The target is an aminoglycoside adenylyltransferase from Haematobacter, or possibly one domain of it.

Target sequence: MTGIRLAPVTPADLPLLGSWLRLSHVRRWWDAPEEQLARIGDRIGSPLISQQIASYCGRPFGYVQHYRLQDWPGGSGGLPSGARGIDLLIGPADRLGRGLGSGLLRALSVTLFAEGVPALAGDPDPANIAAVRAFRRAGFREYAAASDMPPIMVLSANPTPAQNDERQA

Starting nanobody, numbered sequentially along the chain: EVQLQASGGGLVQAGGSLRLSCAASRSDFPIERMGWYRQAPGKQRELVASINTRGSALYPDSVKGRFAISRDNAENTVYLQMNSLKPEDTAVYYCNTAFIGIKQFWGQGTQVTVSS

Structure prediction before any mutation:
């Protein structure tokens, strides 16, 4: 989906983000909306996380954050050094079910892969069927890490079946 | 990974005060926002207070004005001063920290019981 623009969150975006976080379809997966908003505000300008507003045709529709997995607890899960985790939400309820989630993921992946990021990972709740579908439509596939790891979804910059099999082994 | 040690719970009469504390173990990663949640029997866990490294605090209306959170950054320790306690404040109180995403790290709970 062309026409998606990503811009860094500024303090001026916080009222909009707060309104989205309080919506029922967002609160279901992003619990404690005031705490979530406080964390986003605390992290504006942090070198450890990128926080962005997604717009389509000049209108904001979503929020995405991404970060190097190795900079945070839990490690990289066997993914290459520099792999980034992604969390996202669609704000306005009338923008749901329109391919904007997968479009956002694709737009972000093009940018990040061009910058040399080797892989992207998401961990949508398996019960969040819409999010799982959006990741799959953006090319992410379920990643079978070590048997003691929760399942995640991964998109590699240079995927090959042998490389994927070695990571699963 | 990060270990959180909560203490200070107990039994108190309505109108009384308690002070909870929670220390986070040393971590290879920065500990940013720390907080307290509580869970009464049969209810969902809810935020009680949180505070960032700069001292900016967040409270729900139910405790605003009665509870005060504070923080010692050098020790990665948070404190919750609970005043004017009501029987409705009876719950297990958990401290937490969240590093990234929507995932959070939880400490062991401490029971607070407020008798009428």
């Amino acid at each position: 989906m062309t026409g998606i623009r990503l811009a860094p969150v500024t303090p001026a975006d916080l009222p909009l983000l707060g309104s989205w976080l309080r919506l029922s379809h967002v609160r279901r997966w992003w619990d404690a909306p005031e705490e979530q908003l406080a964390r986003i505000g605390d992290r504006i300008g942090s070198p450890l996380i990128s926080q962005q507003i997604a717009s389509y045709c000049g209108r904001p529709f979503g929020y995405v954050q991404h970060y190097r997995l190795q900079d945070w607890p839990g490690g990289s899960g066997g993914l290459p050094s520099g792999a980034r985790g992604i969390d996202l939400l669609i704000g306005p309820a009338d923008r749901l079910g329109r391919g904007l989630g997968s479009g956002l993921l694709r737009a972000l992946s093009v940018t990040l892969f061009a910058e040399g990021v080797p892989a992207l990972a998401g961990d949508p709740d398996p019960a969040n069927i819409a999010a799982v579908r959006a990741f799959r439509r953006a090319g992410f596939r379920e990643y079978a890490a070590a048997s003691d790891m929760p399942p995640i979804m991964v998109l590699s910059a240079n995927p090959t079946p042998a490389q994927n099999d070695e990571r699963q082994a | 990974e990060v270990q959180l040690q909560a203490s200070g719970g107990g039994l108190v009469q309505a109108g009384g005060s308690l002070r909870l504390s929670c220390a986070a173990s040393r971590s290879d990663f920065p500990i940013e926002r720390m907080g307290w949640y509580r869970q009464a029997p049969g209810k969902q866990r809810e935020l009680v207070a949180s505070i960032n490294t700069r001292g900016s605090a967040l409270y729900p209306d139910s405790v605003k004005g009665r509870f005060a959170i504070s923080r010692d950054n050098a020790e990665n320790t948070v404190y919750l001063q609970m005043n004017s306690l009501k029987p409705e404040d009876t719950a297990v109180y958990y401290c937490n920290t969240a590093f990234i995403g929507i995932k959070q790290f939880w400490g062991q709970g401490t029971q607070v019981t407020v008798s009428s």

All structures and binding outcomes here are computed, not measured.

The variant taking the nanobody's serine 50 to arginine and phenylalanine 105 to tyrosine is predicted to bind far more weakly than the starting design, which remains the current lead. Ser50, in CDR2, hydrogen-bonds to the target's Glu35, while Phe105, in CDR3, makes no consistent contact. The variant cannot be placed reliably on the target. Arginine may be too long for the serine's space despite its complementary charge, though neither mutation is tested alone.

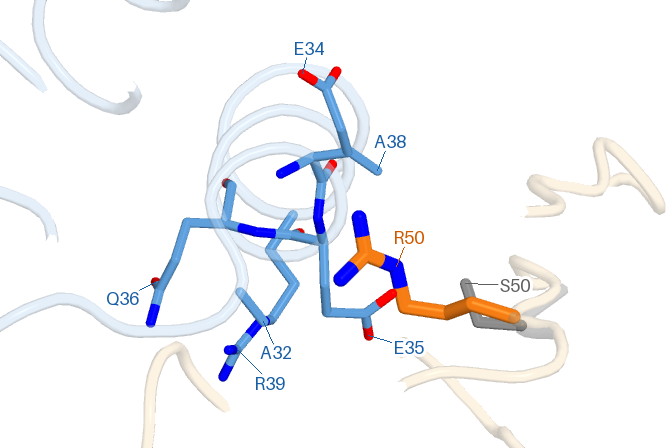
Serine 50 to arginine, overlaid on the earlier pose near the target's Glu34, Glu35 and Arg39, with the old side chain gray, the new one orange and target residues blue. The close-ups each come from a single predicted structure, whose polar contacts are dashed; the description keeps to bonds found in a majority of the models.

Owing to arginine 33 to tyrosine and glycine 101 to asparagine, the modelled complex weakens sharply. Arg33, in CDR1, lies against the target's helical Glu35, Ala38 and Arg39 and forms a salt bridge with Asp42. Gly101, in CDR3, only grazes the target's Arg43, Gln65, Tyr67 and Asp87. No dependable pose emerges, and either the lost charge or the added bulk could be responsible.

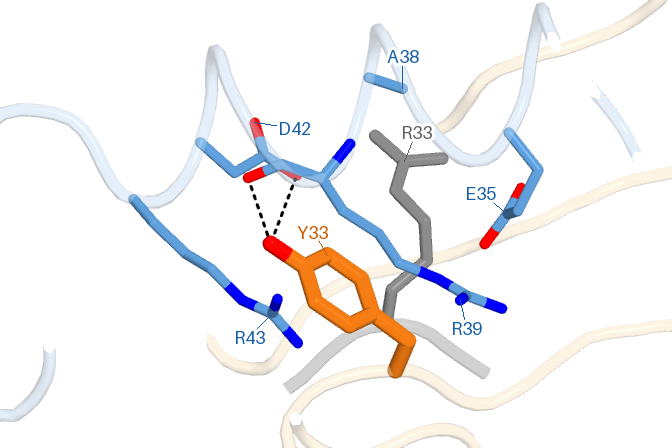
Arginine 33 to tyrosine, with the target's Glu35, Ala38, Arg39 and Asp42.

In the mutant with phenylalanine 29 to methionine and arginine 33 to glycine, predicted binding is greatly diminished. The ring of Phe29, in CDR1, rests on the target's Asp71, Trp72 and Pro73 loop region. Methionine gives up that flat surface, while glycine removes the side chain that pairs with the target's Asp42. The pose becomes uncertain, and I can't separate the effects.

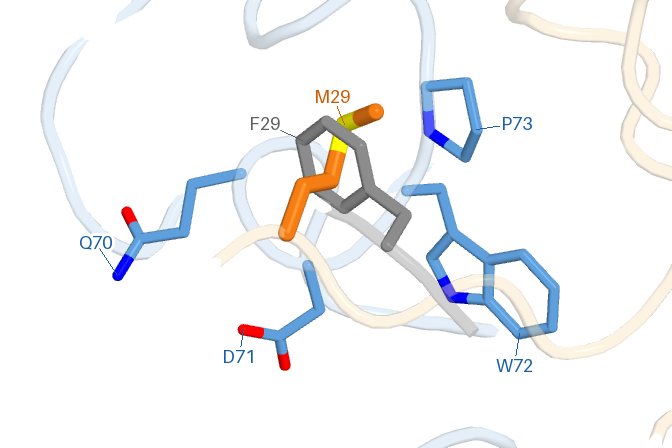
Phenylalanine 29 to methionine, beside the target's Asp71, Trp72 and Pro73.

With leucine 58 to tyrosine and isoleucine 100 to serine in place, predicted binding falls steeply. Leu58, in CDR2, leans on the target's Glu34, and Ile100, in CDR3, sits against a hydrophobic patch formed by the target's Ile49, Tyr67 and Trp72. The variant has no well-defined placement. A small polar serine would cover that patch poorly, although the larger tyrosine may also contribute.

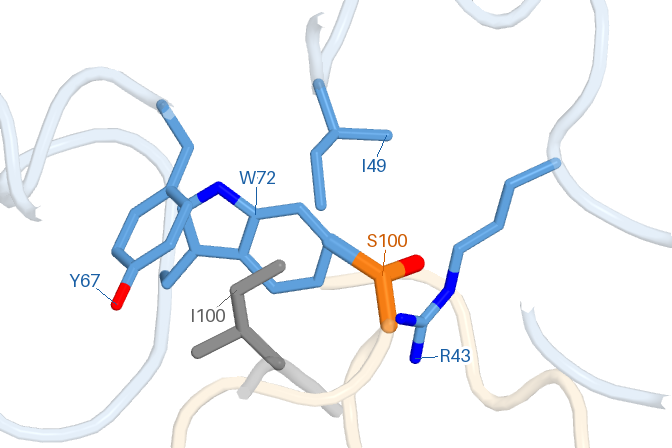
Isoleucine 100 to serine, among the target's Ile49, Tyr67 and Trp72.

The glycine 101 to threonine variant is predicted to bind more weakly than the current lead. Where the glycine just brushes the target around Arg43 and Tyr67, the threonine makes a backbone hydrogen bond to the target's Arg39. That new bond doesn't explain the decline. My guess is that a branched side chain crowds this spot or restricts the CDR3 backbone.

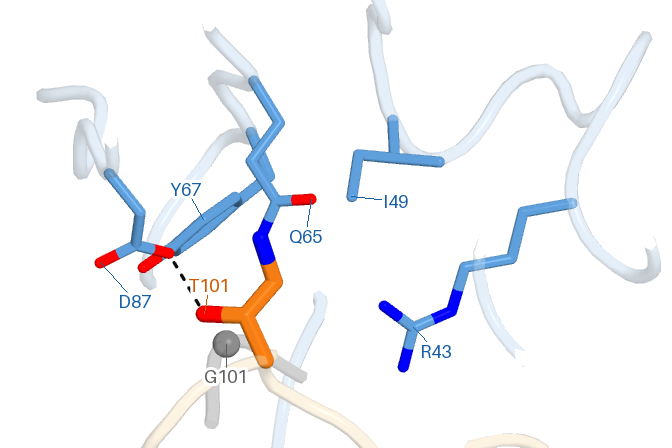
Glycine 101 to threonine, with the target's Arg43, Gln65, Tyr67 and Asp87.

Owing to arginine 33 to histidine alone, the complex is expected to weaken severely. Histidine is shorter and mostly neutral, so it is a poor substitute in the salt bridge to the target's Asp42. The model no longer settles on a pose, which suggests that the arginine's reach, its charge or both hold CDR1 against the helix.

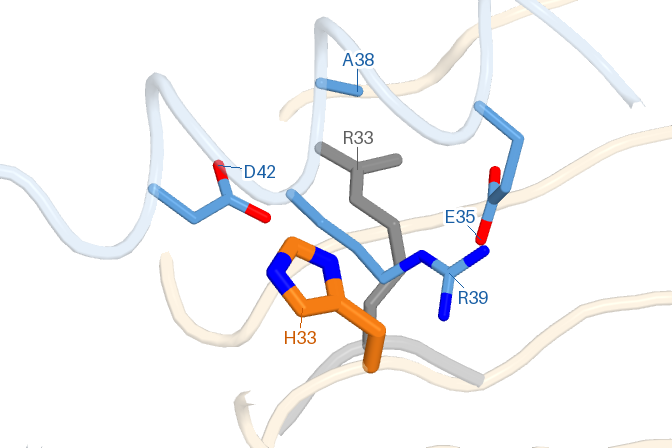
Arginine 33 to histidine, overlaid on the earlier pose by the target's Glu35, Arg39 and Asp42.

In the single mutant arginine 33 to tyrosine, computed binding is again greatly diminished. A tyrosine could in principle lie along the target's Ala38 and Arg39, but it brings no charge for Asp42, and no reliable pose is found. This mutation is thus enough to account for the earlier loss, without the asparagine at nanobody position 101.

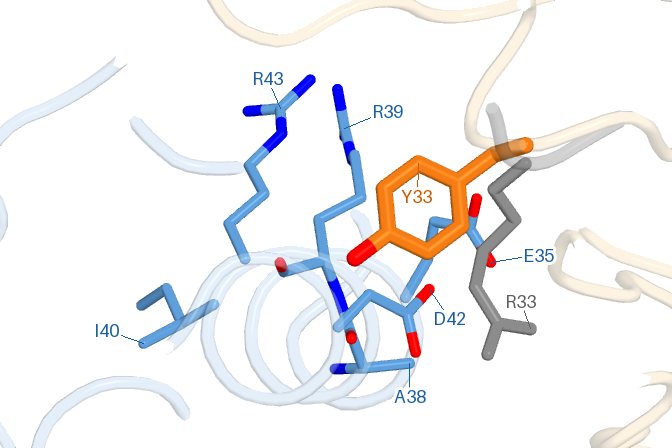
Arginine 33 to tyrosine, overlaid on the earlier pose among the target's Ala38, Arg39, Asp42 and Arg43.

With asparagine 52 to proline in place, predicted binding falls. Asn52, in CDR2, both touches and hydrogen-bonds to the target's Asp42, the carboxylate that the nanobody's Arg33 also engages. Proline has no hydrogen-bond donor and constrains the backbone, and either could explain why the placement becomes uncertain.

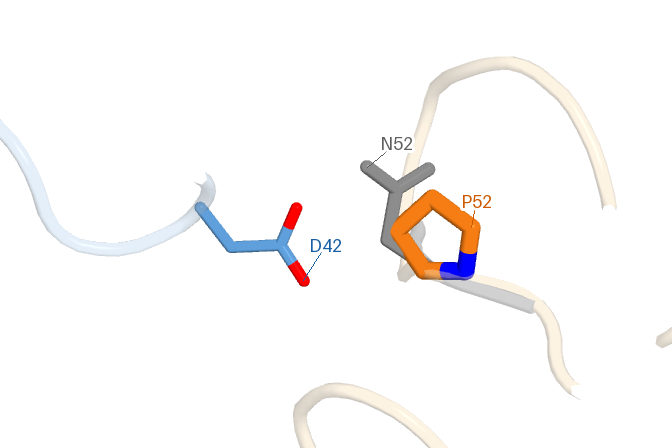
Asparagine 52 to proline, next to the target's Asp42.

The variant with lysine 103 to histidine and phenylalanine 105 to arginine is expected to bind on par with the current lead, which stays unchanged. In CDR3, the salt bridge from Lys103 to the target's Asp123 gives way to a hydrogen bond from His103 to that residue's backbone. Position 105 makes no lasting contact with either side chain. This salt bridge therefore looks replaceable.

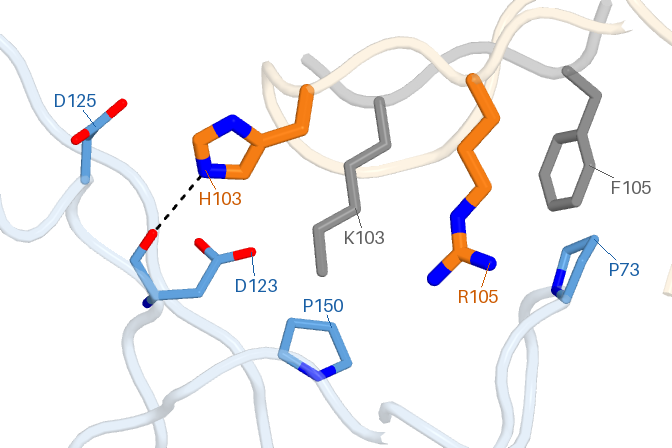
Lysine 103 to histidine and phenylalanine 105 to arginine, with the target's Pro73, Asp123 and Asp125.

Owing to glutamate 32 to glutamine and arginine 33 to lysine, the modelled complex weakens drastically. Glu32, in CDR1, forms a salt bridge with the target's Arg43, which a neutral glutamine cannot do. Lysine keeps a positive charge for the target's Asp42 but lacks arginine's broad guanidinium group. Conservative as the mutations look, together they leave no trustworthy pose.

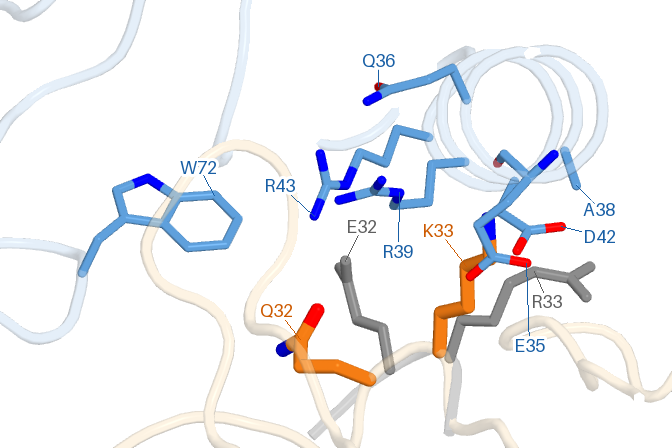
Glutamate 32 to glutamine and arginine 33 to lysine, overlaid on the earlier pose at the target's Glu35, Asp42 and Arg43.

In the mutant with phenylalanine 29 to tyrosine and isoleucine 100 to leucine, predicted binding is diminished. Tyrosine adds a hydroxyl to the ring that meets the target's Asp71, Trp72 and Pro73, while leucine moves the branch point of the side chain facing its Ile49 and Tyr67. The pose is too uncertain to show which mutation is at fault.

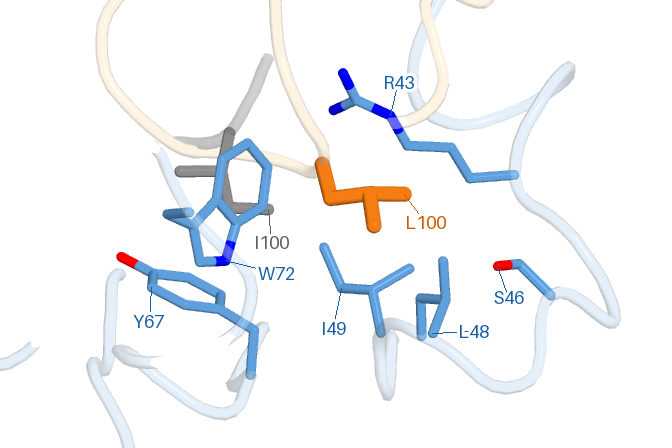
Isoleucine 100 to leucine, near the target's Leu48, Ile49, Tyr67 and Trp72.

With isoleucine 100 to leucine and isoleucine 102 to leucine in place, predicted binding rises, and this variant becomes the current lead, carrying both mutations forward. Leu100 keeps the isoleucine's contacts with the target's Ile49, Tyr67 and Trp72 and also reaches Leu48. Leu102, further along CDR3, stays on the target's Trp30 and now touches Asp87. In CDR1, Arg33 trades packing on the target's Glu35 for a salt bridge to it, and sits against Asp42.

Branching farther from the backbone probably lets the leucines fit this surface better, though neither can take the credit alone. Since Leu100 is accommodated here, Tyr29 becomes the likelier culprit in the previous variant.

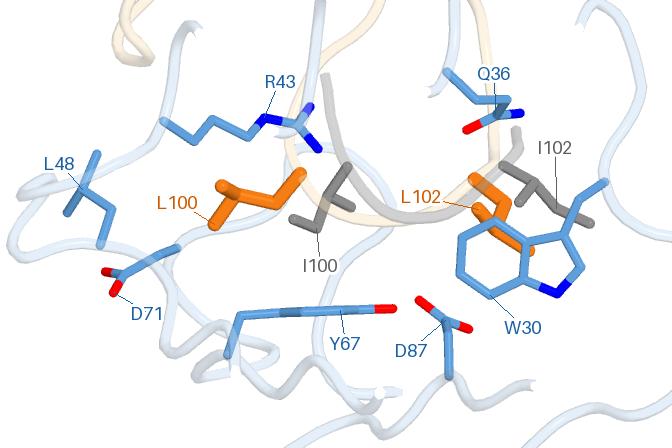
Isoleucines 100 and 102 to leucine, with the target's Trp30, Leu48, Tyr67 and Asp87.

The variant with arginine 33 to asparagine and leucine 58 to isoleucine is predicted to bind far more weakly than the new lead. Arg33 now bridges the target's Glu35 and Asp42, a span that a short, neutral asparagine is unlikely to cover. Isoleucine also reshapes the side chain resting on the target's Glu34. No clear pose survives, and the earlier single mutants make me suspect position 33.

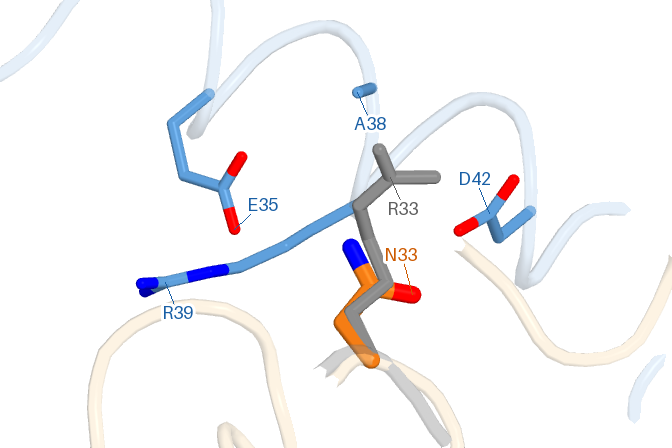
Arginine 33 to asparagine, overlaid on the earlier pose by the target's Glu35, Ala38 and Asp42.

Owing to serine 50 to tyrosine and phenylalanine 99 to tryptophan, the complex is predicted to weaken greatly. Ser50 supplies the hydrogen bond to the target's Glu35, while Phe99, in CDR3, lies by the target's Trp72 and Pro73 loop and bonds to Arg43 through its backbone. Both replacements are larger, so crowding at either site could explain why the model cannot place the variant.

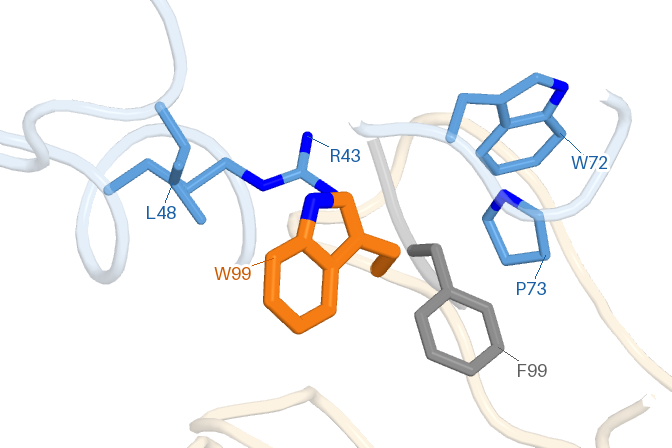
Phenylalanine 99 to tryptophan, overlaid on the earlier pose near the target's Arg43, Trp72 and Pro73.

In the mutant glutamate 32 to aspartate, expected binding is sharply diminished. The charge is unchanged and the side chain is just a methylene shorter, yet the pose is no longer reliable. I infer that the salt bridge to the target's Arg43 needs glutamate's full reach. The shorter carboxylate might also be repelled by the target's neighbouring Asp42.

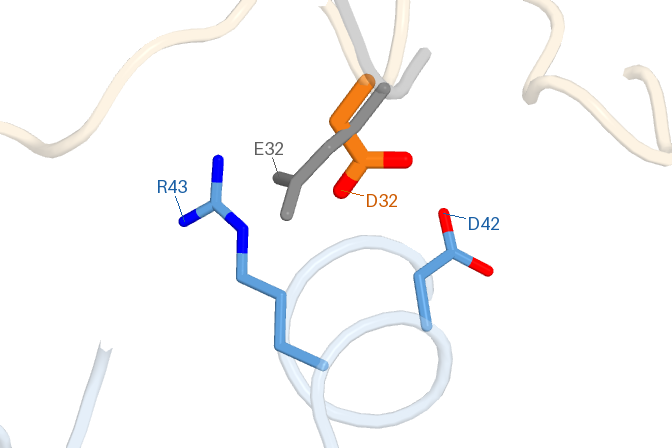
Glutamate 32 to aspartate, facing the target's Asp42 and Arg43.

With lysine 103 to phenylalanine in place, predicted binding rises substantially, and the variant becomes the current lead. In the double-leucine design, Lys103 already lies on the target's Trp72 instead of pairing with Asp123. Phe103 extends that contact across Trp72, Pro73 and Gly74, and a flat, nonpolar ring probably suits this loop better than a flexible, charged chain.

The rest of the nanobody adjusts as well. Gly101 gains a backbone hydrogen bond to the target's Arg43, and Phe105 gives up a contact with the target's Pro73. Arg33 regains its packing on the target's Glu35 and loses that on Ala38 and Asp42, while keeping its salt bridges.

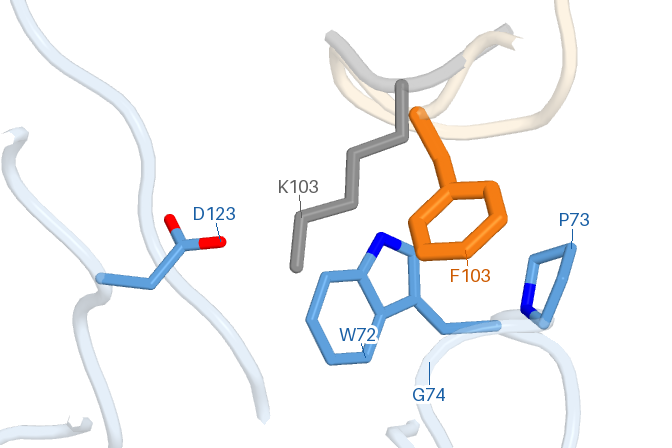
Lysine 103 to phenylalanine, with the target's Trp72, Pro73, Gly74 and Asp123.

The leucine 102 to tryptophan variant is expected to bind far more weakly than the current lead, which is retained. Leu102 fits against the target's Trp30 and Asp87, and with the indole in its place no credible pose remains. As isoleucine and leucine are both accommodated, the site probably has room only for a medium-sized side chain.

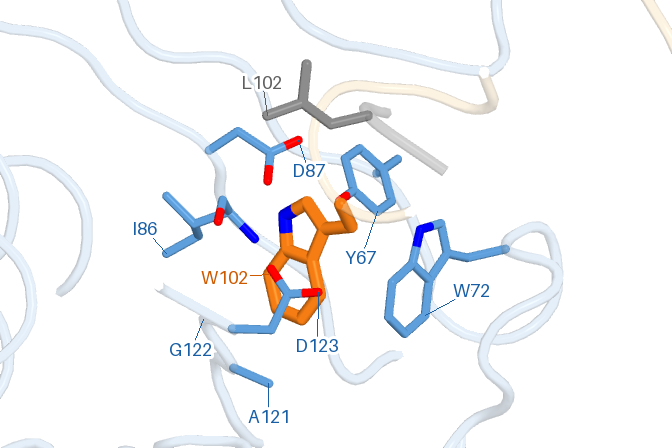
Leucine 102 to tryptophan, overlaid on the earlier pose among the target's Tyr67, Trp72, Asp87 and Asp123.

The best design overall combines isoleucine 100 to leucine, isoleucine 102 to leucine and lysine 103 to phenylalanine. It is predicted to bind far better than the starting nanobody, with a confidently modelled interface.

Final nanobody: EVQLQASGGGLVQAGGSLRLSCAASRSDFPIERMGWYRQAPGKQRELVASINTRGSALYPDSVKGRFAISRDNAENTVYLQMNSLKPEDTAVYYCNTAFLGLFQFWGQGTQVTVSS

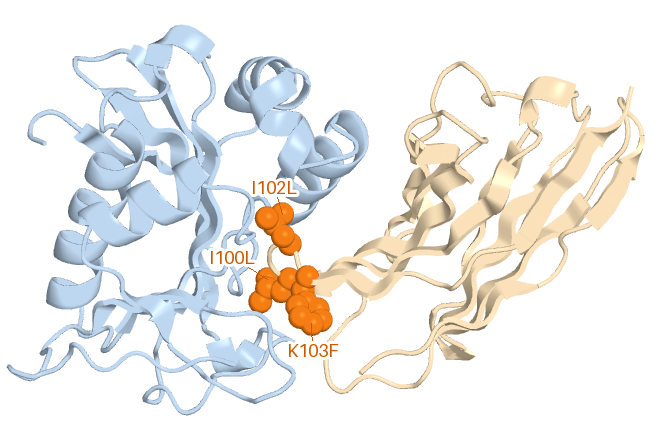
The whole final complex, with the target pale blue, the nanobody pale orange and the side chains that differ from the start as orange spheres.

Along the target's charged helix, the predictions favor precisely matched polar partners: the nanobody's Arg33 for Glu35 and Asp42, Glu32 for Arg43, Asn52 for Asp42 and probably a small Ser50 for Glu35. In the final model, the nanobody's Gln104 also hydrogen-bonds to the target's Arg39, and its framework residues Tyr37 and Arg45 meet the target's Ala32 and Asp31, respectively, though none of these is varied.

On the adjoining surface, the predictions favor well-fitted hydrophobic side chains from the nanobody: Leu100 against the target's Leu48, Ile49 and Tyr67, Leu102 against Trp30, and phenylalanines at 29, 99 and 103 around the Trp72 and Pro73 loop, with Phe103 the best-supported gain. They argue for keeping the nanobody's Gly101, and against replacing Arg33, shortening Glu32, putting proline at 52 or forcing a large ring into 102. Extra bulk at 50 or 99 and a small polar residue at 100 also look unfavorable, though that evidence comes only from paired mutations.